The target was the prolyl-tRNA editing protein ProX from Pseudomonadota.

Target sequence: MHDFIFQTLEEQHISFQNHKHEKVYTVAQSNKIDKGINAQATKNLFVKDKKKNYFLITAVADKAINLKQVAKQIGAKGGSLSFVSADQLLEMMNLTPGSVTPFGLLIAKQKGFDITFYLDQEVYDAQKLGIHPMRNDMTTVLKTADLENLLISKNIRCNFIDL

Starting minibinder sequence: MEEEDEGGYEGEEMEEFMMMLERLVRRAERRGMRDIEEAQEEFGRLFYMYAMLFPSRGRRALEAIYQRFMRRLRRRRR

Folding the sequences together gives this model.
Amino acid sequence: MHDFIFQTLEEQHISFQNHKHEKVYTVAQSNKIDKGINAQATKNLFVKDKKKNYFLITAVADKAINLKQVAKQIGAKGGSLSFVSADQLLEMMNLTPGSVTPFGLLIAKQKGFDITFYLDQEVYDAQKLGIHPMRNDMTTVLKTADLENLLISKNIRCNFIDL
Amino acid sequence: MEEEDEGGYEGEEMEEFMMMLERLVRRAERRGMRDIEEAQEEFGRLFYMYAMLFPSRGRRALEAIYQRFMRRLRRRRR
């Protein structure tokens, strides 16, 4: 799966750097990895509304997220968001909780699943971000504009949100 | 809230997490050993999902709550 990601980046002539590290189990380990990367650290939420519309949200890692406020901002049907089950996450994106990444949108698209993507404006404004390449022991650093262009090239719209 | 990090990083999301864990513990109490193992797996999944809602300080509170509920489950293995 991660070989597909790297091949796709190379075919699009996107510059990226990979940082190998230990799997993250604690907050202290996460903070140490985040400080060692010259890029905006991120986190990812995979959620759904009452009408089974699916959303992936990429946000600044060290930010509190209020799902009720997010639901209002994105127009969630039924006015609320809940987490997608681990079984559905695995089915739709080949991911487990704790390993969610925007690169999973490429997998979901190949499988025929429709997921709406929202990117925290603060992540975009940081110009570089760190995200997992389908594995929790590595972080890929690339320009946020390049991630946006990659997703657009695969007919995945990149929406922005002020969190 | 005057003290954002005072052990109980309070909010609707933390309350929801605790409610979900309580529901799983009560189910395990009614159904026995097999449901305890299932509850432990679901605790882990809930923890990783809810951790995404919190900054680092909130995640530490979430870790503490998670471990408290895990200890309750382990007591039932006897």

All structures and binding outcomes described here were computed, not measured.

## Trial 1

Arg45Tyr and Met49Tyr, both in the binder's second helix, were predicted to be neutral together. Tyr45 kept arginine's contact with target Ala86 and added Pro97. Tyr49 lay against target Phe83 and Pro97, as methionine had, but exchanged packing on Ser85 for hydrogen bonds to the backbone of Val84 and Ala86. The rings fitted without a net gain, so the starting design remained the parent sequence.

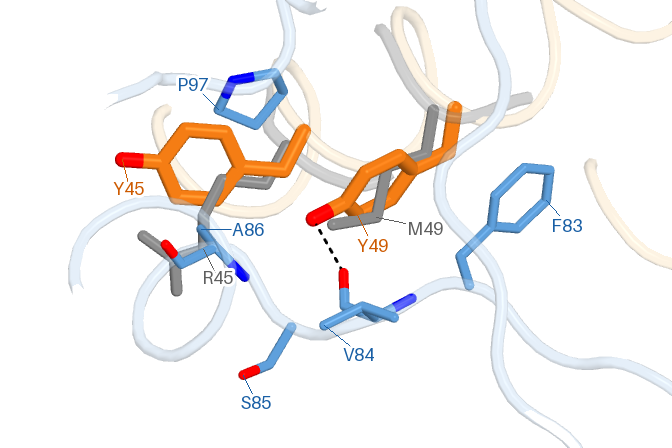
Met49Tyr and Arg45Tyr near target Phe83, Ala86 and Pro97, with old side chains gray, new ones orange and target residues blue. Throughout, dashed lines are the polar contacts of just the one model drawn; only those that persist from model to model count as bonds in the text.

## Trial 2

Tyr48Lys with Phe54Leu was predicted to be deleterious. Binder Tyr48 had rested on target Pro97 and Gly98, while Phe54, in the loop after the second helix, made a backbone hydrogen bond to target Lys43. The variant could not be placed reliably, so the loss of either ring might have been responsible.

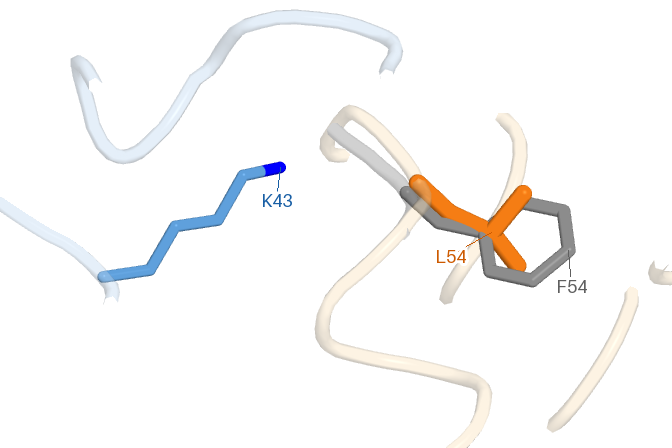
Phe54Leu beside target Lys43.

## Trial 3

Pairing Phe54Leu with Pro55Ile was predicted to be strongly deleterious. Binder Pro55 had packed against target Asp62, Lys63 and Ala64. No dependable binding mode emerged, perhaps because two adjacent mutations reshaped a loop that met the target partly through its backbone.

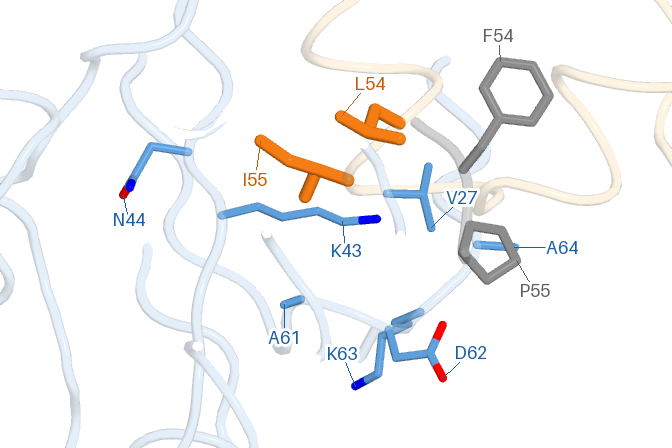
Pro55Ile and Phe54Leu, overlaid on the parent's pose, near target Lys43, Asp62, Lys63 and Ala64.

## Trial 4

Arg45Asp and Glu63Trp were predicted to be beneficial, and both entered the parent sequence. Asp45 touched target Pro97 as well as Ala86. In the third helix, Trp63 gave up glutamate's hydrogen bond to the backbone of target Val27 and found no consistent partner in this model. These contacts did not explain the gain.

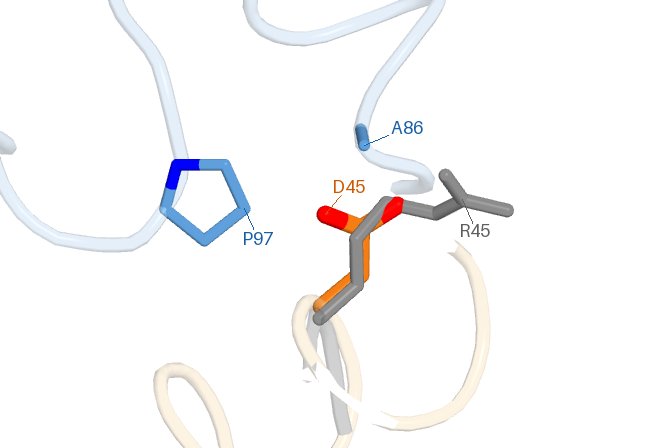
Arg45Asp beside target Ala86 and Pro97.

## Trial 5

The combination of Glu13Asp, Met52Phe, Phe54Pro and Pro55Ala was predicted to be strongly deleterious. Binder Glu13 had only grazed the target, but Met52 had packed along the target strand from Lys43 to Leu45, and both Met52 and Phe54 had hydrogen-bonded to Lys43 through their backbones. The variant's placement was uncertain. A rigid ring at 52 might have crowded the strand, or proline at 54 might have distorted the loop.

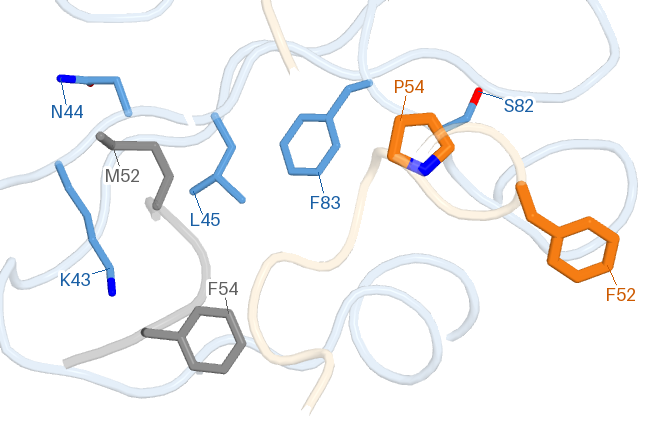
Met52Phe and Phe54Pro, overlaid on the parent's pose, near target Lys43, Asn44 and Leu45.

## Trial 6

Met52Ala together with Ser56Tyr was predicted to be beneficial, and both were carried forward. Ala52 preserved the backbone bond to target Lys43 and the packing on Leu45, so a long side chain seemed unnecessary there. At the start of the third helix, Tyr56 kept serine's backbone bond to target Asp62, packed on Val27, Ser30, Ala61 and Asp62, and hydrogen-bonded to Asp34. A broad ring with a polar tip plausibly suited this mixed surface, though the two mutations were not separated. Binder Tyr48 also gained contact with target Tyr25.

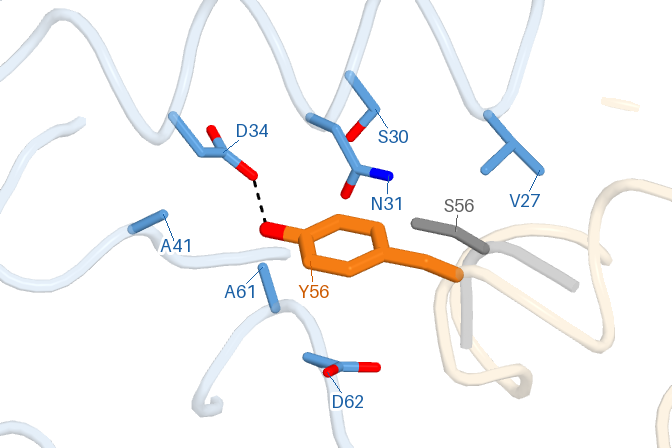
Ser56Tyr among target Val27, Ser30, Asp34, Ala61 and Asp62.

## Trial 7

Glu12Trp, Tyr48Trp, Leu53Gly and Tyr56Asn were jointly predicted to be strongly deleterious. Binder Glu12 had formed a salt bridge with target Lys68, and Leu53 had sat among the hydrophobic target residues Leu45, Ile65, Leu67 and Phe83. Those side chains were lost along with both tyrosines, and no reliable complex resulted. Stripping Leu53 to glycine probably left a cavity, but its share of the damage was unknown.

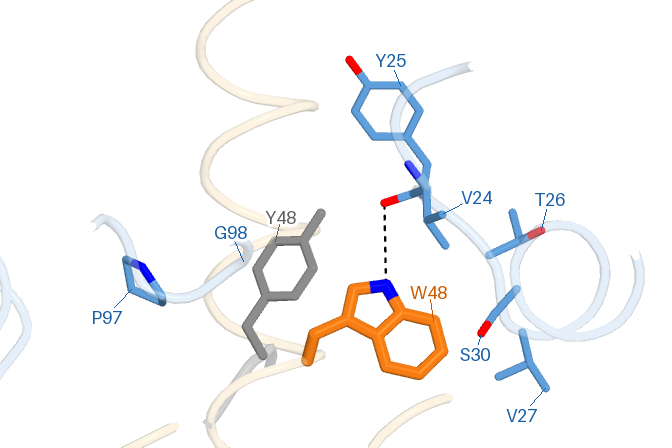
Tyr48Trp near target Tyr25, Pro97 and Gly98.

## Trial 8

Glu13Asp with Tyr48His was predicted to be neutral and was not kept. Asp13 stayed at the margin, brushing target Ile65. His48 retained the packing on target Pro97 and Gly98 but lost tyrosine's contact with Tyr25 and its hydrogen bond to Asn136. Binder Tyr9 and Trp63 meanwhile picked up target Asn66 and Thr26, respectively. A smaller ring appeared sufficient at 48.

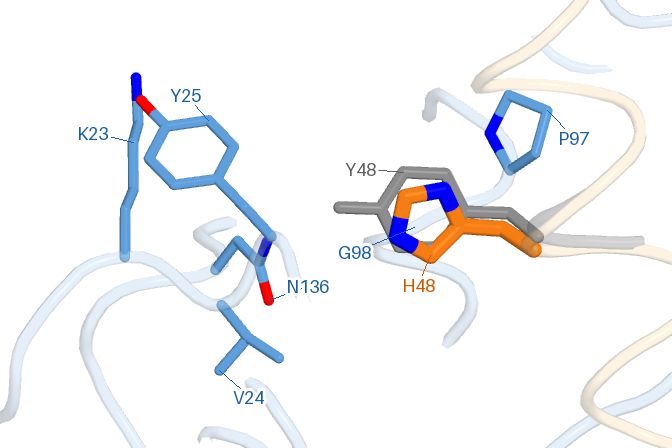
Tyr48His near target Tyr25, Pro97, Gly98 and Asn136.

## Trial 9

The predicted effect of Tyr9Phe and Arg59Lys was neutral, leaving the parent sequence unchanged. In the first helix, Phe9 settled against target Ala64, Ile65 and Asn66, where tyrosine had made no persistent contact. Lys59 packed on target Val27, losing arginine's hydrogen bond to the Ala61 backbone but also its proximity to the positively charged Lys43. Gains and losses may have cancelled.

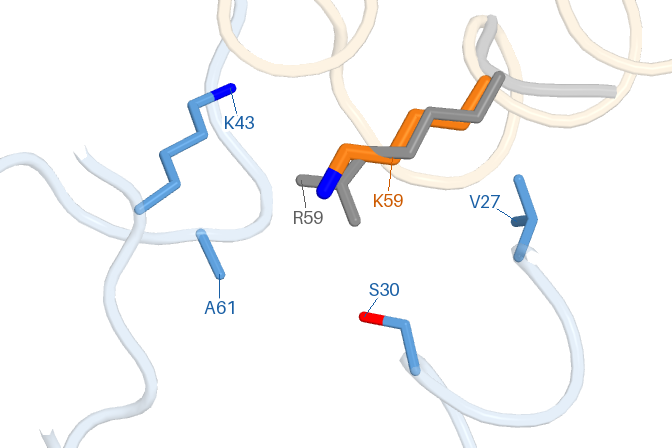
Arg59Lys near target Val27, Lys43 and Ala61.

## Trial 10

Tyr48His and the reversion Trp63Glu were predicted to be neutral, and neither was adopted. His48 again held only target Pro97 and Gly98. Trp63 had rested on target Tyr25 in this parent sequence, whereas glutamate packed on Thr26 and Val27 and recovered its bond to the Val27 backbone. Either side chain seemed acceptable at 63 in this setting.

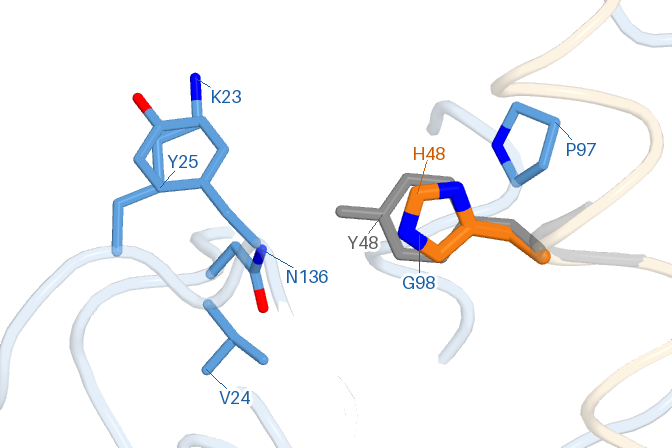
Tyr48His beside target Pro97 and Gly98, with Tyr25 and Asn136 also drawn.

## Trial 11

Combining Tyr48Asp, Pro55Ala, Tyr56Gly and Trp63Glu was predicted to be deleterious. Asp48 still reached target Pro97 and Gly98, though not Tyr25 or Asn136. Ala55 kept proline's contacts, and Glu63 behaved as in the previous trial. Gly56, however, only skimmed target Asp62, and binder Arg59 lost its bond to target Ala61. The missing ring at 56 was the likeliest cause.

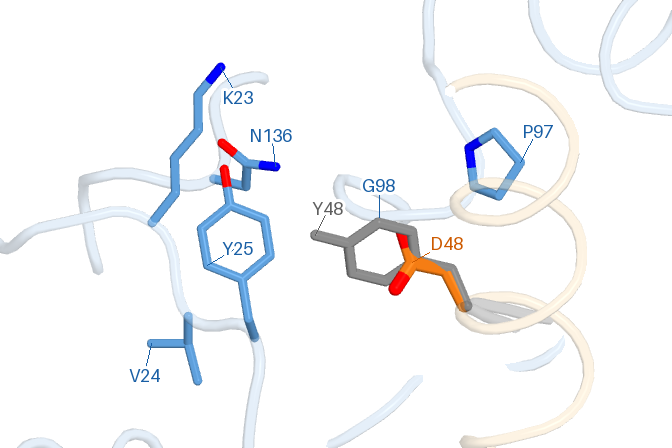
Tyr48Asp near target Tyr25, Pro97, Gly98 and Asn136.

## Trial 12

Phe47Glu with Phe54Leu was predicted to be strongly deleterious. Binder Phe47 had packed on target Tyr25, while glutamate made only glancing contact with Val27. Leu54 kept the backbone bond to target Lys43, so that bond alone did not protect the design. The lost aromatic packing may have mattered, or the phenylalanines may have supported the binder's own fold.

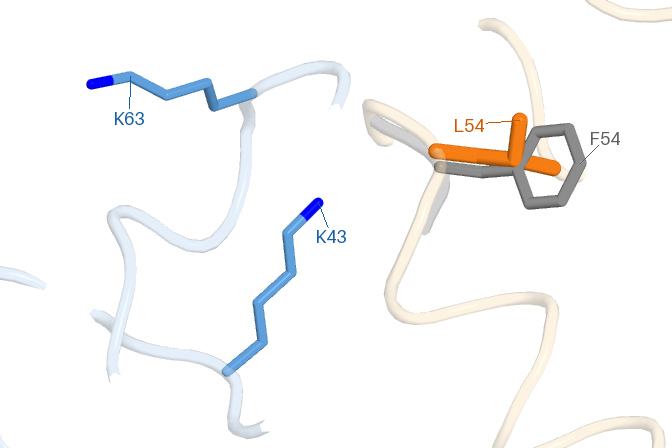
Phe54Leu near target Lys43 and Lys63.

## Trial 13

Glu13Met, Tyr48Leu, Phe54Val and Arg59Asn were predicted to be strongly deleterious as a group. They altered a marginal contact, the ring over target Pro97, the loop residue bonded to Lys43 and the arginine bonded to Ala61. Without a trustworthy model, no single cause could be assigned, although this was another unfavorable variant lacking binder Phe54.

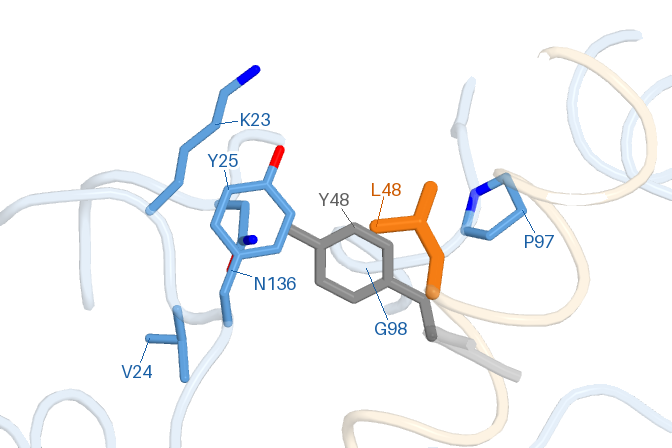
Tyr48Leu, overlaid on the parent's pose, near target Tyr25, Pro97 and Gly98.

## Trial 14

Tyr48Phe plus Tyr56Gly was predicted to be deleterious. Phe48 preserved packing on target Tyr25, Pro97 and Gly98, losing just the Asn136 hydrogen bond, which the neutral histidine variants had also lacked. Gly56 kept its backbone bond to target Asp62 but lost the ring's packing and the bond to Asp34. Binder Arg59 again released target Ala61. The evidence pointed mainly to position 56.

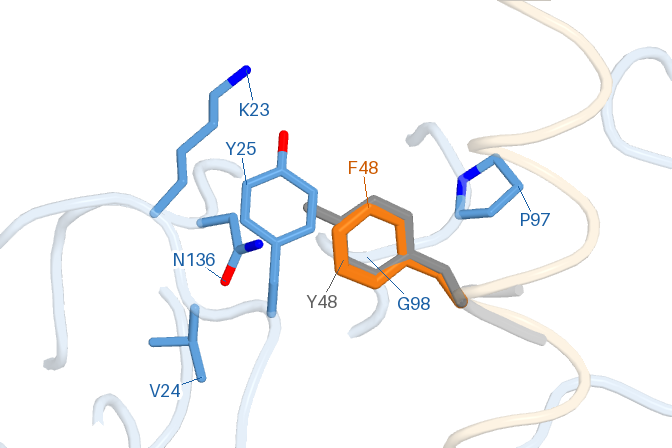
Tyr48Phe near target Tyr25, Pro97, Gly98 and Asn136.

## Trial 15

When Tyr56Gly accompanied Arg59Lys, the pair was predicted to be deleterious. Gly56 retained only its backbone bond to target Asp62, and Lys59 exchanged the Ala61 bond for packing on Val27. Binder Tyr48 also left target Tyr25. Because Arg59Lys had been tolerated in trial 9, losing the tyrosine side chain was again the more probable explanation.

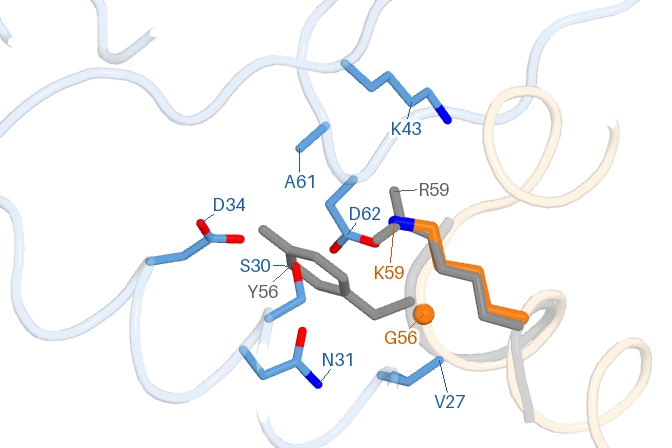
Tyr56Gly and Arg59Lys among target Val27, Asp34, Lys43, Ala61 and Asp62.

## Trial 16

Tyr9Phe, Tyr48His, Pro55Gly and Arg60Tyr were predicted to be beneficial together, and all four joined the parent sequence. Phe9 packed on target Ala64, Ile65 and Asn66, and His48 on Pro97 and Gly98. Gly55 touched the target only lightly where proline had packed. Tyr60 lay against target Val27 and Ala28, a nonpolar patch that arginine had hardly reached. Elsewhere, binder Glu10, Phe47 and Tyr56 gained target Ala64, Val27 and Lys35, respectively. The new ring or a more flexible loop might have improved the fit, but neither was tested alone.

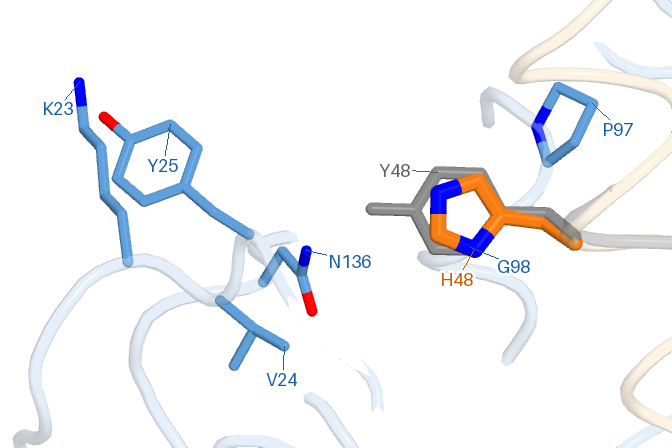
Tyr48His with target Tyr25, Pro97, Gly98 and Asn136.

## Trial 17

Ala51Leu with Trp63Glu was predicted to be strongly deleterious. Binder Ala51 had no regular target contact, while Trp63 had packed on target Thr26 and Val27. The variant lacked a credible binding mode. Since Glu63 had been tolerated in trial 10, crowding by Leu51 was a reasonable suspicion, though tryptophan could have mattered more in the new parent sequence.

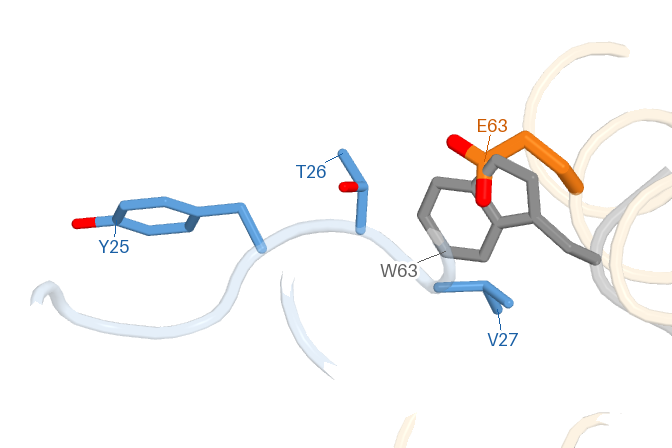
Trp63Glu, overlaid on the parent's pose, near target Tyr25, Thr26 and Val27.

## Trial 18

Asp45Asn, His48Trp, Met49Arg and Arg59Lys were collectively predicted to be deleterious. Asn45 matched aspartate's contacts, and Trp48 added target Val24, Thr26 and Ser30. Arg49 lost target Ser85 and Ala86 and brought a charge against the nonpolar Phe83 and Pro97. Lys59 kept only target Val27, whereas arginine in this parent sequence had hydrogen-bonded to Asn31 and Ala61 and formed a salt bridge with Asp34. Those losses may have outweighed the larger ring's packing.

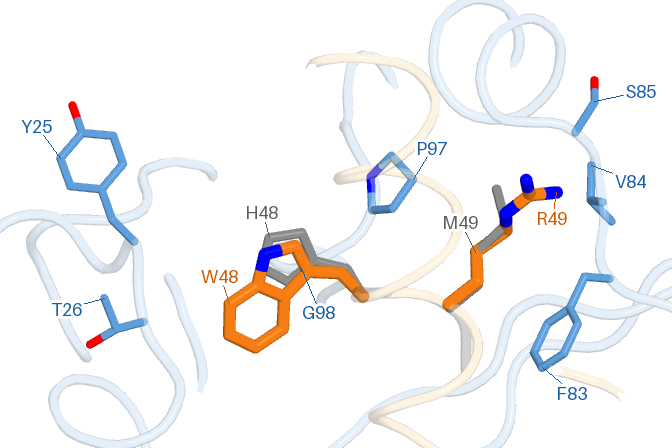
Met49Arg and His48Trp near target Thr26, Phe83, Ser85, Pro97 and Gly98.

## What the target wants

The best design came from trial 16. It was predicted to be far better than the start, with a confidently modelled interface.

Final sequence: MEEEDEGGFEGEEMEEFMMMLERLVRRAERRGMRDIEEAQEEFGDLFHMYAALFGYRGRYALWAIYQRFMRRLRRRRR

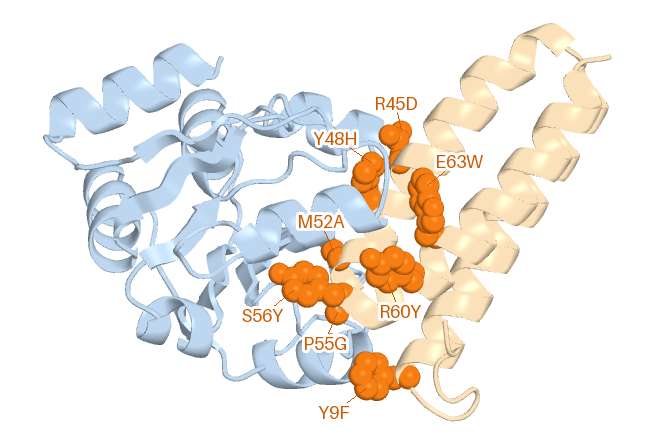
The final complex, with the target pale blue, the binder pale orange and side chains that differ from the start as orange spheres.

The predictions favored hydrophobic binder residues around target Phe83: Met49, Tyr50 and Leu53, the last also reaching Leu45, Ile65 and Leu67. Beside them, binder positions 52 to 54 made backbone bonds to target Lys43 and Ile65, with alanine sufficient at 52. The best-supported side chain was binder Tyr56, which combined broad packing with a hydrogen bond to target Asp34.

Around this center, the favored design placed binder Phe47, Tyr60 and Trp63 on target Val27, and Phe9 along target Ala64 to Asn66. Binder Glu12 and Arg59 paired with the opposite charges of target Lys68 and Asp34. Over target Pro97, binder position 48 accepted tyrosine or histidine, and Asp45 sat alongside.

The predictions argued against glycine at binder position 56 and against replacing Phe54. More tentatively, they disfavored stripping Leu53, enlarging Ala51 or putting charge at 47 or 49. Each of these was tested only alongside other mutations, so the individual preferences were inferred.